The site on this target, the periplasmic divalent cation tolerance protein CutA from Sphingomonadales, poses a problem of mixed chemistry. Small and medium nonpolar side chains lie among carboxylates and arginines, next to a glycine-rich tail that offers mostly backbone. A binder has to cover the nonpolar surface without stranding the polar groups around it. Every structure and outcome here is computed, and none is measured.

Target sequence: MGRTCAGTARVSDNGAALIWCPFPDVESAKAAAQVLLEERLVACANIAPAMTSVFRYKDKVQSATEAGALFKTTGALLDAAIERLAALHPYDTPAISGWHADSAPQTTVGWLHDETVGGD

Starting binder, a 65-residue minibinder: SNMSLKEVRNLRGRGFRKALRALRKLRKSGEITQDQQDRAIKAAFRIYRRVLAKVKKAFKKAKQQ

Computed backbone of the complex, before any changes:
């Protein structure tokens, strides 16, 4: 393997991760967020109640008002949180995007780890 | 068994979430480091996806008979 990690650390190894997803309304976004939080797959969700979405559908550019949700989790949980969100989402093919944060304060990263992966 | 794919996905998801809770306990007790926990989370999820893909393939094959 030609990759080398000697003497460097990838930003995503133990860092923060983010997920953005539109929802048809605030209530559906809150319902999905509740499940993800209860399952400790995310640490929080920020919900924007109204945004204009512009998209192509059946070869025509259209628009709609949607809610937007930003979920925060750890890099290790990113893929699992996306999988669960897709299963919960009211749309058949929700436009879910996830990414690793390039940097975040250590206190933020610590808080994300503390609030995710359920403890008993 | 006559379990649907949805029921299998839910059952497999429970096991994955149980694994996450066990890893959190090990991390809090100091038995593993954060890096070890993160690697184990990724490995557990990879296993979950692999099993689910095999089940989905089996369901498609059964429907084609």
């Amino acid at each position: 393997m030609g990759r080398t990690c000697a003497g460097t650390a990838r930003v995503s190894d133990n860092g923060a991760a983010l997920i953005w997803c539109p929802f048809p309304d605030v209530e559906s976004a809150k319902a999905a967020a509740q499940v993800l939080l209860e399952e400790r797959l995310v640490a929080c969700a920020n919900i924007a109640p109204a945004m204009t979405s512009v998209f192509r559908y059946k070869d025509k550019v259209q628009s709609a008002t949607e809610a937007g949700a930003l979920f925060k989790t750890t890099g290790a949980l990113l893929d699992a949180a996306i999988e669960r969100l897709a299963a919960l989402h009211p749309y058949d093919t929700p436009a879910i995007s996830g990414w690793h944060a390039d940097s975040a304060p250590q206190t933020t990263v610590g808080w994300l780890h503390d609030e995710t992966v359920g403890g008993d | 068994s006559n379990m649907s794919l949805k029921e299998v996905r839910n059952l497999r998801g429970r096991g994955f979430r149980k694994a996450l809770r066990a890893l959190r306990k090990l991390r809090k007790s100091g038995e593993i480091t954060q890096d070890q926990q993160d690697r184990a989370i990724k490995a557990a999820f990879r296993i979950y996806r692999r099993v689910l893909a095999k089940v989905k393939k089996a369901f498609k094959k059964a429907k084609q008979q």

The binder meets the target through its first and second helices. Each trial mutates the reference, meaning the best design so far, which is initially the starting binder.

## Trial 1: R9L and Y48W

Binder Arg9, in helix 1, and Tyr48, in helix 2, both graze target Glu83. The binder bearing R9L and Y48W is predicted to stick to the target less well than the reference, and both mutations are dropped. The model finds no reliable placement for it. Losing a positive charge and a hydroxyl near a carboxylate could be costly, but the two effects cannot be separated.

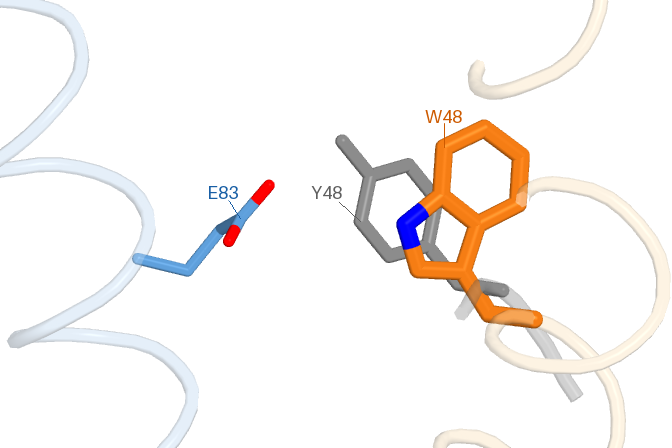
Y48W near target Glu83, overlaid on the reference pose, with the old side chain gray, the new one orange and target residues blue. Here and below, any dashes link polar atoms that lie close in one sampled model; a bond that most other predictions lack is treated as absent in the text.

## Trial 2: R21N and K42A

Binder Arg21 rests against target Gly118 in the tail, and binder Lys42 against target Ala76. With R21N and K42A, the binder is predicted to underperform the reference, which stays. Its position on the target is uncertain. Both mutations shorten a side chain and remove a positive charge, plausibly a poor exchange at an acidic site.

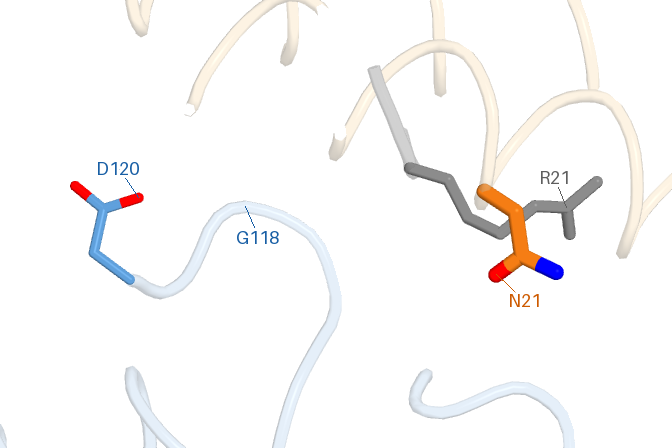
R21N with target Gly118 and Asp120.

## Trial 3: F16K and Q34Y

Binder Phe16 covers target Ala80, while binder Gln34 lies against target His113 and hydrogen-bonds to it. With F16K and Q34Y in place, the target is predicted to be engaged less well, so neither is kept. No dependable pose emerges. Lysine would put a charge over a methyl group, and tyrosine may not reproduce the glutamine's hydrogen bond; either could be responsible.

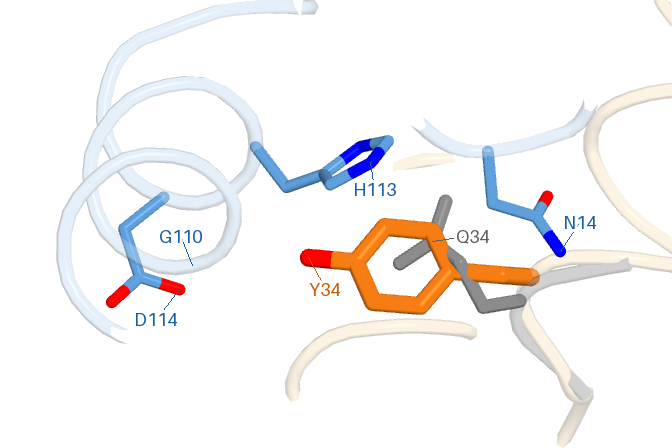
Q34Y overlaid on the reference pose, with target Asn14, Gly110, His113 and Asp114.

## Trial 4: Q37Y and D38N

In helix 2, binder Gln37 brushes target Val117 and binder Asp38 sits against target Ala76. The binder bearing Q37Y and D38N is expected to stick more weakly than the reference, and the pair is discarded. The model cannot place it with confidence. Asparagine keeps the size of aspartate, so the bulky tyrosine is the likelier obstacle, though it is not tested alone.

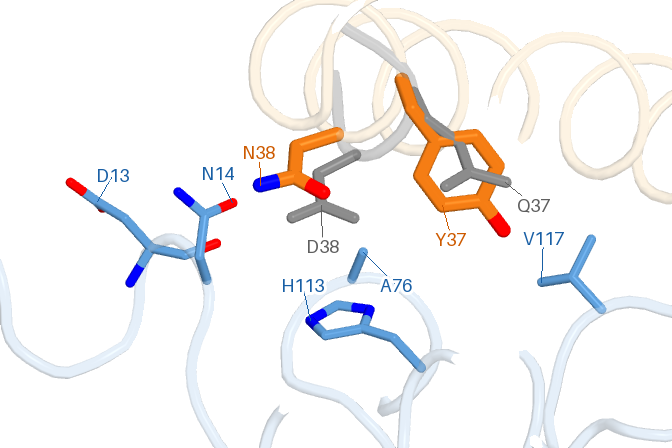
D38N and Q37Y overlaid on the reference pose, with target Asp13, Asn14, Ala76, His113 and Val117.

## Trial 5: D35E and Y48G

Binder Asp35 makes only glancing contact with target Asn14, as binder Tyr48 does with target Glu83. The D35E and Y48G variant underperforms the reference in the prediction and is set aside. It has no well-defined pose. Such light contacts explain little, although glycine in a helix generally favors unfolding and might loosen helix 2.

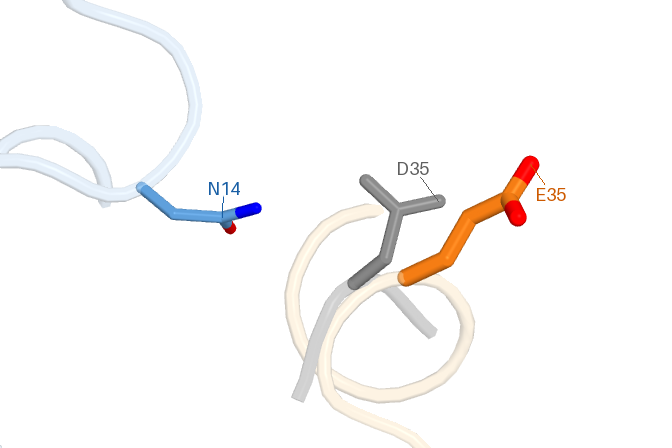
D35E overlaid on the reference pose, beside target Asn14.

## Trial 6: R24Y and K25E

Binder Arg24 hydrogen-bonds to the backbone of target Asp114, Thr116 and Val117 and lies against Val117 and Gly119, although it is close to the like charge of target Arg40. Binder Lys25 just reaches target Asp120. With R24Y and K25E in place, modelled engagement is poorer, and the reference stands. No trustworthy pose is found. Tyrosine cannot match a guanidinium's spread of hydrogen-bond donors, and glutamate may repel target Asp120.

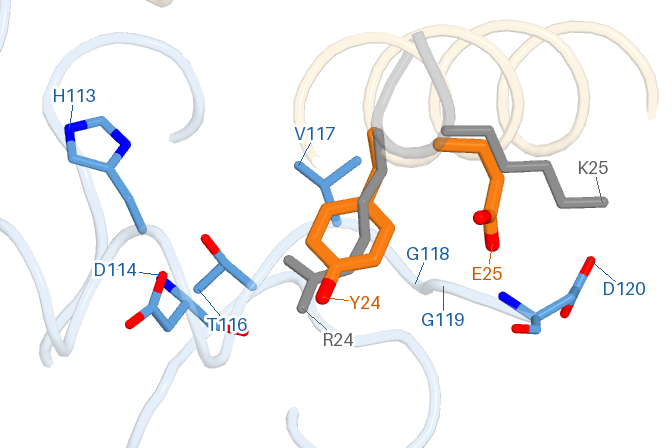
R24Y and K25E overlaid on the reference pose, with target His113, Asp114 and Thr116 through Asp120.

## Trial 7: R21N and F45A

Binder Arg21 contacts target Gly118, and binder Phe45 spreads over target Asp79, Ala80 and Glu83. The binder bearing R21N and F45A is predicted to stick less well than the reference and is not retained. Its placement is unresolved. Alanine would leave much of that helical surface uncovered, but R21N also appears in the weaker variant of trial 2, so the ring's contribution is unclear.

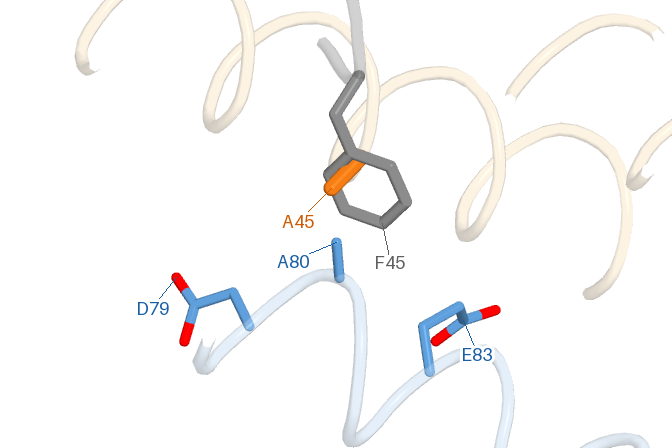
F45A with target Asp79, Ala80 and Glu83.

## Trial 8: R17K and Q34T

Binder Arg17 leans on target Glu39, close to the positive charge of target Arg84, and binder Gln34 hydrogen-bonds to target His113. The R17K and Q34T variant is predicted to underperform the reference, so both are dropped. The model settles on no clear pose. Lysine preserves the possible repulsion, while threonine is shorter than glutamine and less suited to a helix.

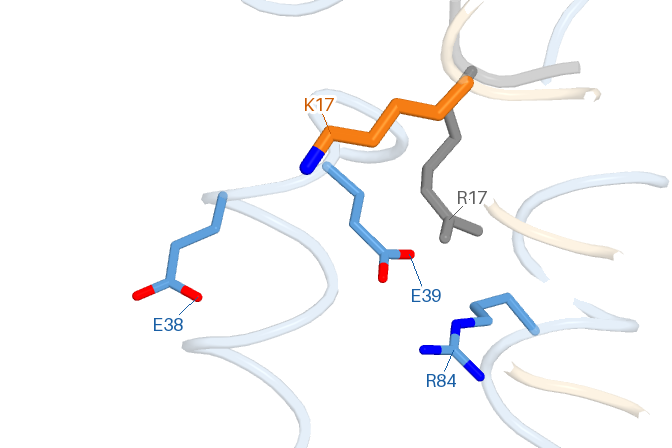
R17K with target Glu38, Glu39 and Arg84.

## Trial 9: D38N and K42V

Binder Asp38 and Lys42, a helical turn apart, both touch target Ala76. With D38N and K42V in place, the target is predicted to be engaged about as well as by the reference, which is retained.

Both new side chains still touch Ala76, and binder Asn38 adds a hydrogen bond to target Asn14. The pose shifts: binder Arg39 meets target Ala9, binder Tyr48 hydrogen-bonds to target Glu83, and binder Arg24 is no longer close to target Arg40. These apparent gains bring no net advantage, but D38N is evidently tolerable in this pairing.

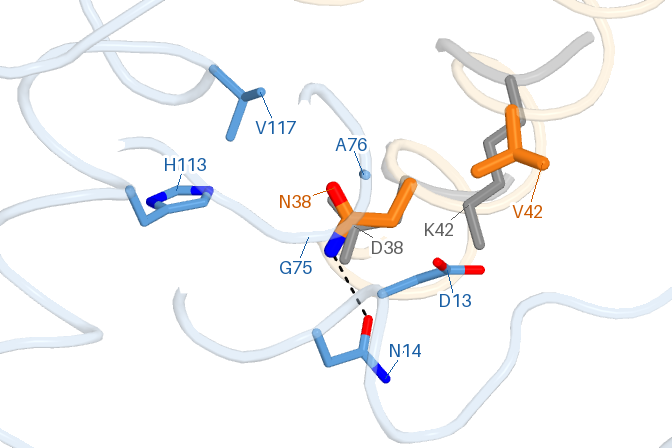
D38N and K42V with target Asp13, Asn14, Gly75, Ala76, His113 and Val117.

## Trial 10: R24W and Y48R

Binder Arg24 bonds to the backbone of the target's tail, and binder Tyr48 skims target Glu83. The binder bearing R24W and Y48R is computed to stick worse than the reference, and neither mutation is kept. There is no credible pose. As in trial 6, an aromatic ring displaces a versatile hydrogen-bond donor, which suggests that Arg24 matters, though both trials carry a second mutation.

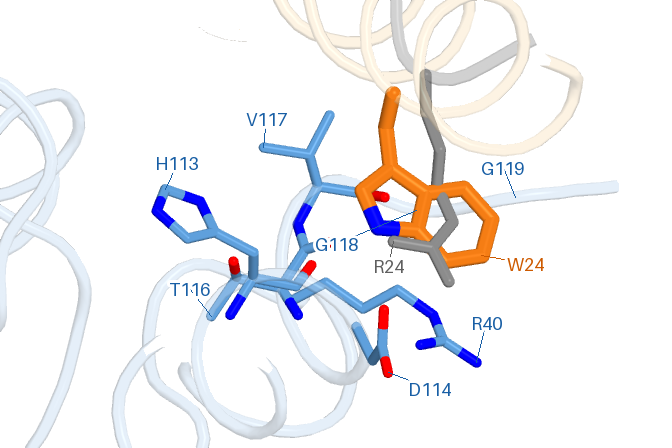
R24W overlaid on the reference pose, with target Arg40, His113, Asp114 and Thr116 through Gly119.

## Trial 11: R21H

Binder Arg21, which lies against target Gly118, is mutated alone. The binder bearing R21H is predicted to underperform the reference and is discarded. It cannot be placed reliably, and here the loss belongs to one position. Histidine, like the asparagine tried earlier, is shorter and largely uncharged, so reach or positive charge near the acidic end of the tail may be what counts.

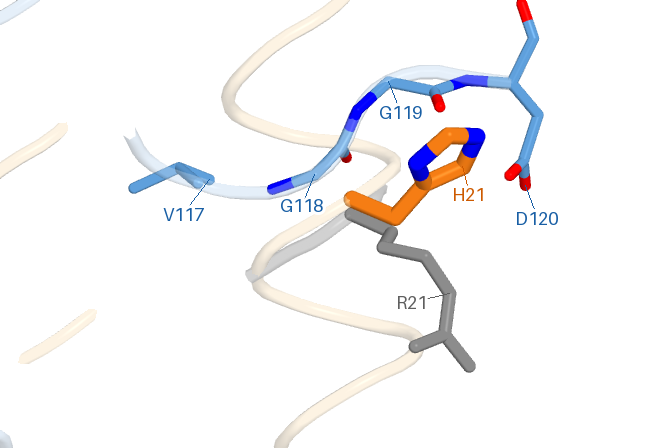
R21H overlaid on the reference pose, with target Val117, Gly118, Gly119 and Asp120.

## Trial 12: G13W and D38N

Binder Gly13, in helix 1, has no consistent target contact, and binder Asp38 touches target Ala76. With G13W and D38N in place, the target is predicted to be engaged far better, and this design becomes the reference.

Binder Trp13 packs against target Leu41, Ala80 and Arg84 and hydrogen-bonds to target Glu39. Binder Asn38 contacts target Asp13 and Ala76 and hydrogen-bonds to target Asn14. Binder Arg17 is no longer close to target Arg84, while binder Leu20 and Ile41 loosen their contact with target Leu77.

An indole suits this spot because it combines a broad nonpolar face with an NH donor, and a neutral amide should sit more easily than a carboxylate beside target Asp13. The earlier D38N variants gave no gain, which points toward the tryptophan, but G13W is never tested alone.

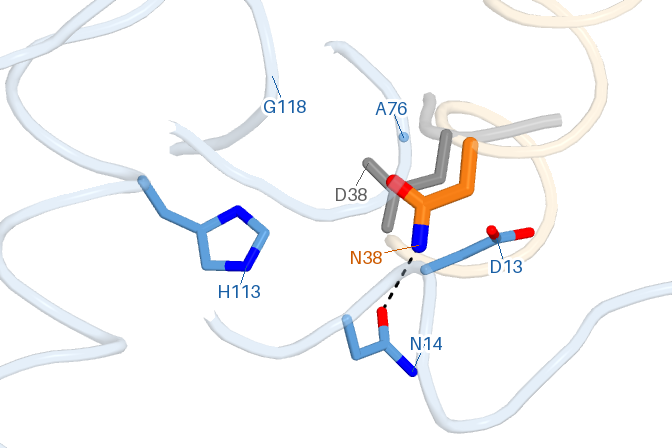
D38N with target Asp13, Asn14, Ala76, His113 and Gly118.

## Trial 13: R12L and R49K

Binder Arg12 has no lasting contact with the target, and binder Arg49 only grazes target Glu83. The binder bearing R12L and R49K is predicted to stick better than the reference and replaces it.

Binder Lys49 now lies against target Glu83 and forms a salt bridge, while Leu12 stays out of contact. Elsewhere, binder Leu20 regains target Leu77, binder Lys28 pairs with target Asp120, and binder Arg24 bonds to the backbone of target Glu39 and loses its close charge opposition with Arg40. The lysine's ion pair is the most direct explanation, although an indirect effect of R12L remains possible.

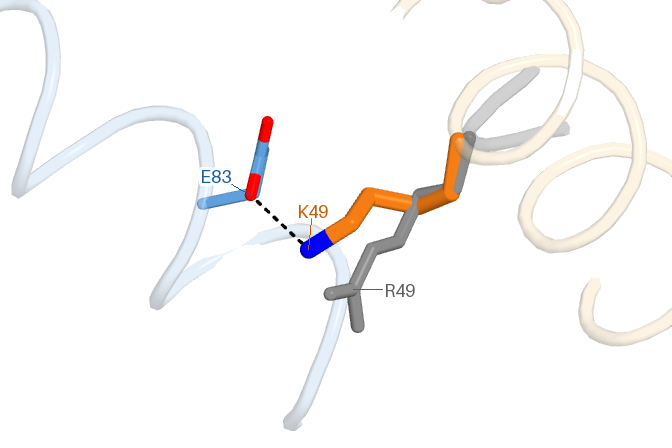
R49K with target Glu83.

## Trial 14: F16L

Binder Phe16 sits on target Ala80. The binder bearing F16L is predicted to underperform the reference, so phenylalanine stays.

Leu16 makes no steady contact. Binder Trp13 also loses target Ala80, binder Leu20 loses target Leu77, and the salt bridge from binder Lys28 to target Asp120 disappears, though binder Arg21 now touches Asp120. Nonpolar character alone seems insufficient: reaching a residue as small as alanine probably takes the larger ring.

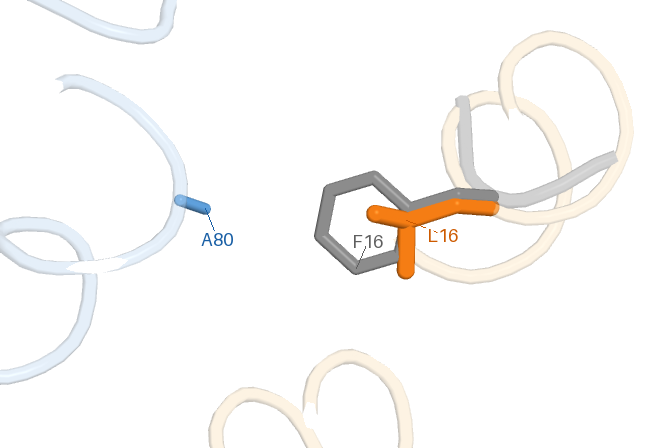
F16L with target Ala80.

## Trial 15: I41Y and L52R

Binder Ile41 nestles against target Leu77 and Val117, and binder Leu52 lightly touches target Glu83. With I41Y and L52R in place, predicted engagement is far worse than for the reference, and both are rejected.

Tyr41 touches the same residues, and Arg52 gains a salt bridge to target Glu83. Yet binder Trp13, Leu20 and Lys28 lose their respective contacts with target Ala80, Leu77 and Asp120. The tyrosine may be too bulky for this aliphatic patch and wedge helix 1 away, though it is not isolated. An added salt bridge clearly does not guarantee a better prediction.

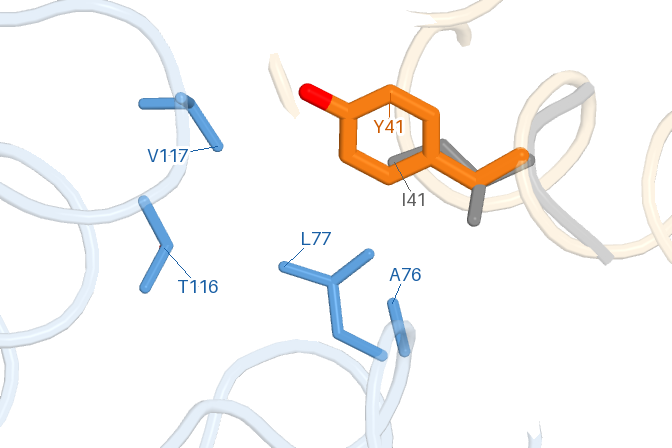
I41Y with target Ala76, Leu77, Thr116 and Val117.

## Trial 16: R17L

In the current reference, binder Arg17 lies against target Glu39 and forms a salt bridge with it. The binder bearing R17L is predicted to stick better and becomes the reference.

Leu17 packs against target Glu39 and Leu41. Binder Leu20 moves from target Leu77 to Val117. Binder Arg24 trades its backbone hydrogen bond to target Glu39 for one to Asp114, and stops packing against target Arg40, although their charges are close again. Extending the nonpolar cover over Leu41 is probably worth more than an ion pair that must compete with water.

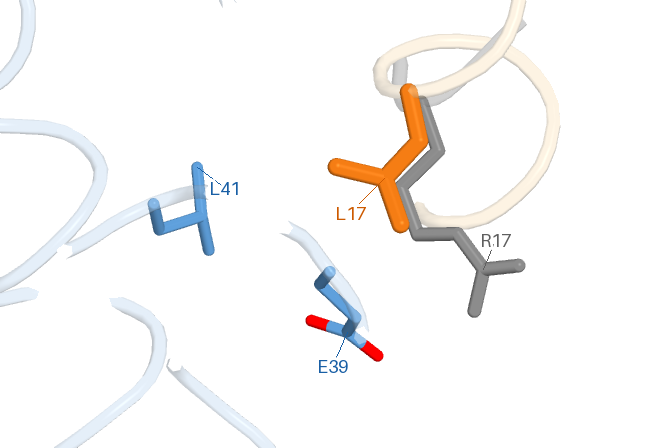
R17L with target Glu39 and Leu41.

## Trial 17: K18R and A22L

Binder Lys18 and Ala22, both in helix 1, have no steady target contacts. With K18R and A22L, the binder is predicted to perform like the reference, and the mutations are not carried forward. Neither new side chain makes steady contact either, which probably explains the indifference.

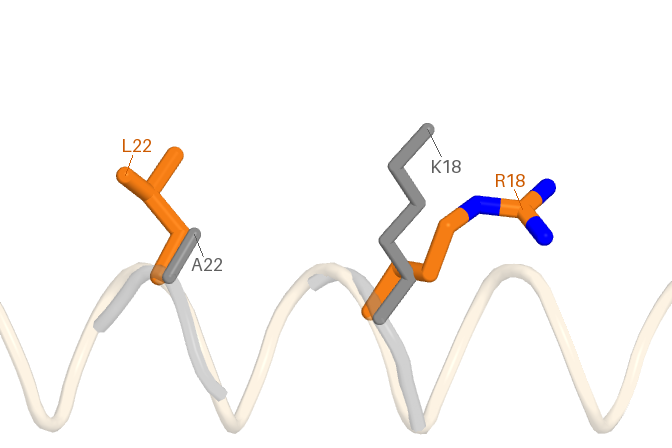
K18R and A22L, with no target residue close enough to be drawn.

## What the predictions favor

The best design is that of trial 16, carrying R12L, G13W, R17L, D38N and R49K. It is predicted to bind far better than the starting binder, with a confidently modelled interface.

Final binder: SNMSLKEVRNLLWRGFLKALRALRKLRKSGEITQDQQNRAIKAAFRIYKRVLAKVKKAFKKAKQQ

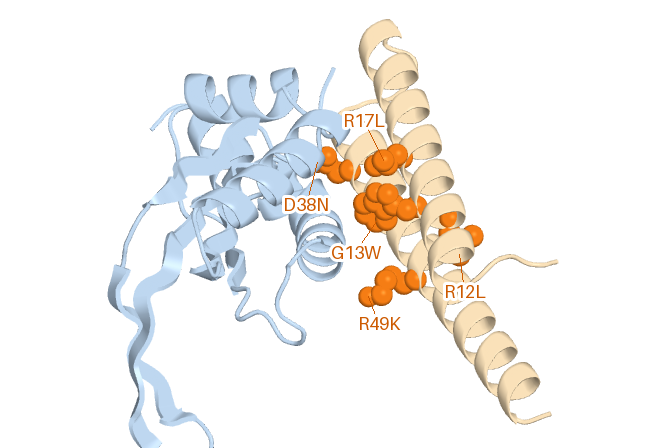
The final complex, with the target pale blue, the binder pale orange and side chains that differ from the start as orange spheres.

The predictions favor a closely fitted nonpolar center. On binder helix 1, that means tryptophan at 13 to cover target Leu41, Ala80 and Arg84 while bonding to Glu39, phenylalanine at 16 to reach Ala80, and leucine at 17 against Leu41. Single mutations directly support the choices at 16 and 17. Binder Leu20, Ile41 and Phe45 complete the layer over target Val117, Ala76, Leu77 and Ala80.

Around this center, the models favor polar side chains matched to their neighbors: arginine at binder position 24 for the tail's backbone, a neutral amide at 38 beside target Asp13 and Asn14, and lysine at 49 for target Glu83. In the final model, binder Gln34 and Gln37 also bond to the tail's backbone, and binder Lys42 pairs with target Asp13. Arginine is preferred at binder position 21, although the final contacts do not show why.

The predictions argue against leucine at 16 or histidine at 21 and, on the weaker evidence of paired mutations, against aromatic replacements at 24, 37 and 41 or trimming Phe45. Salt bridges appear useful at the rim, but not at the expense of nonpolar packing.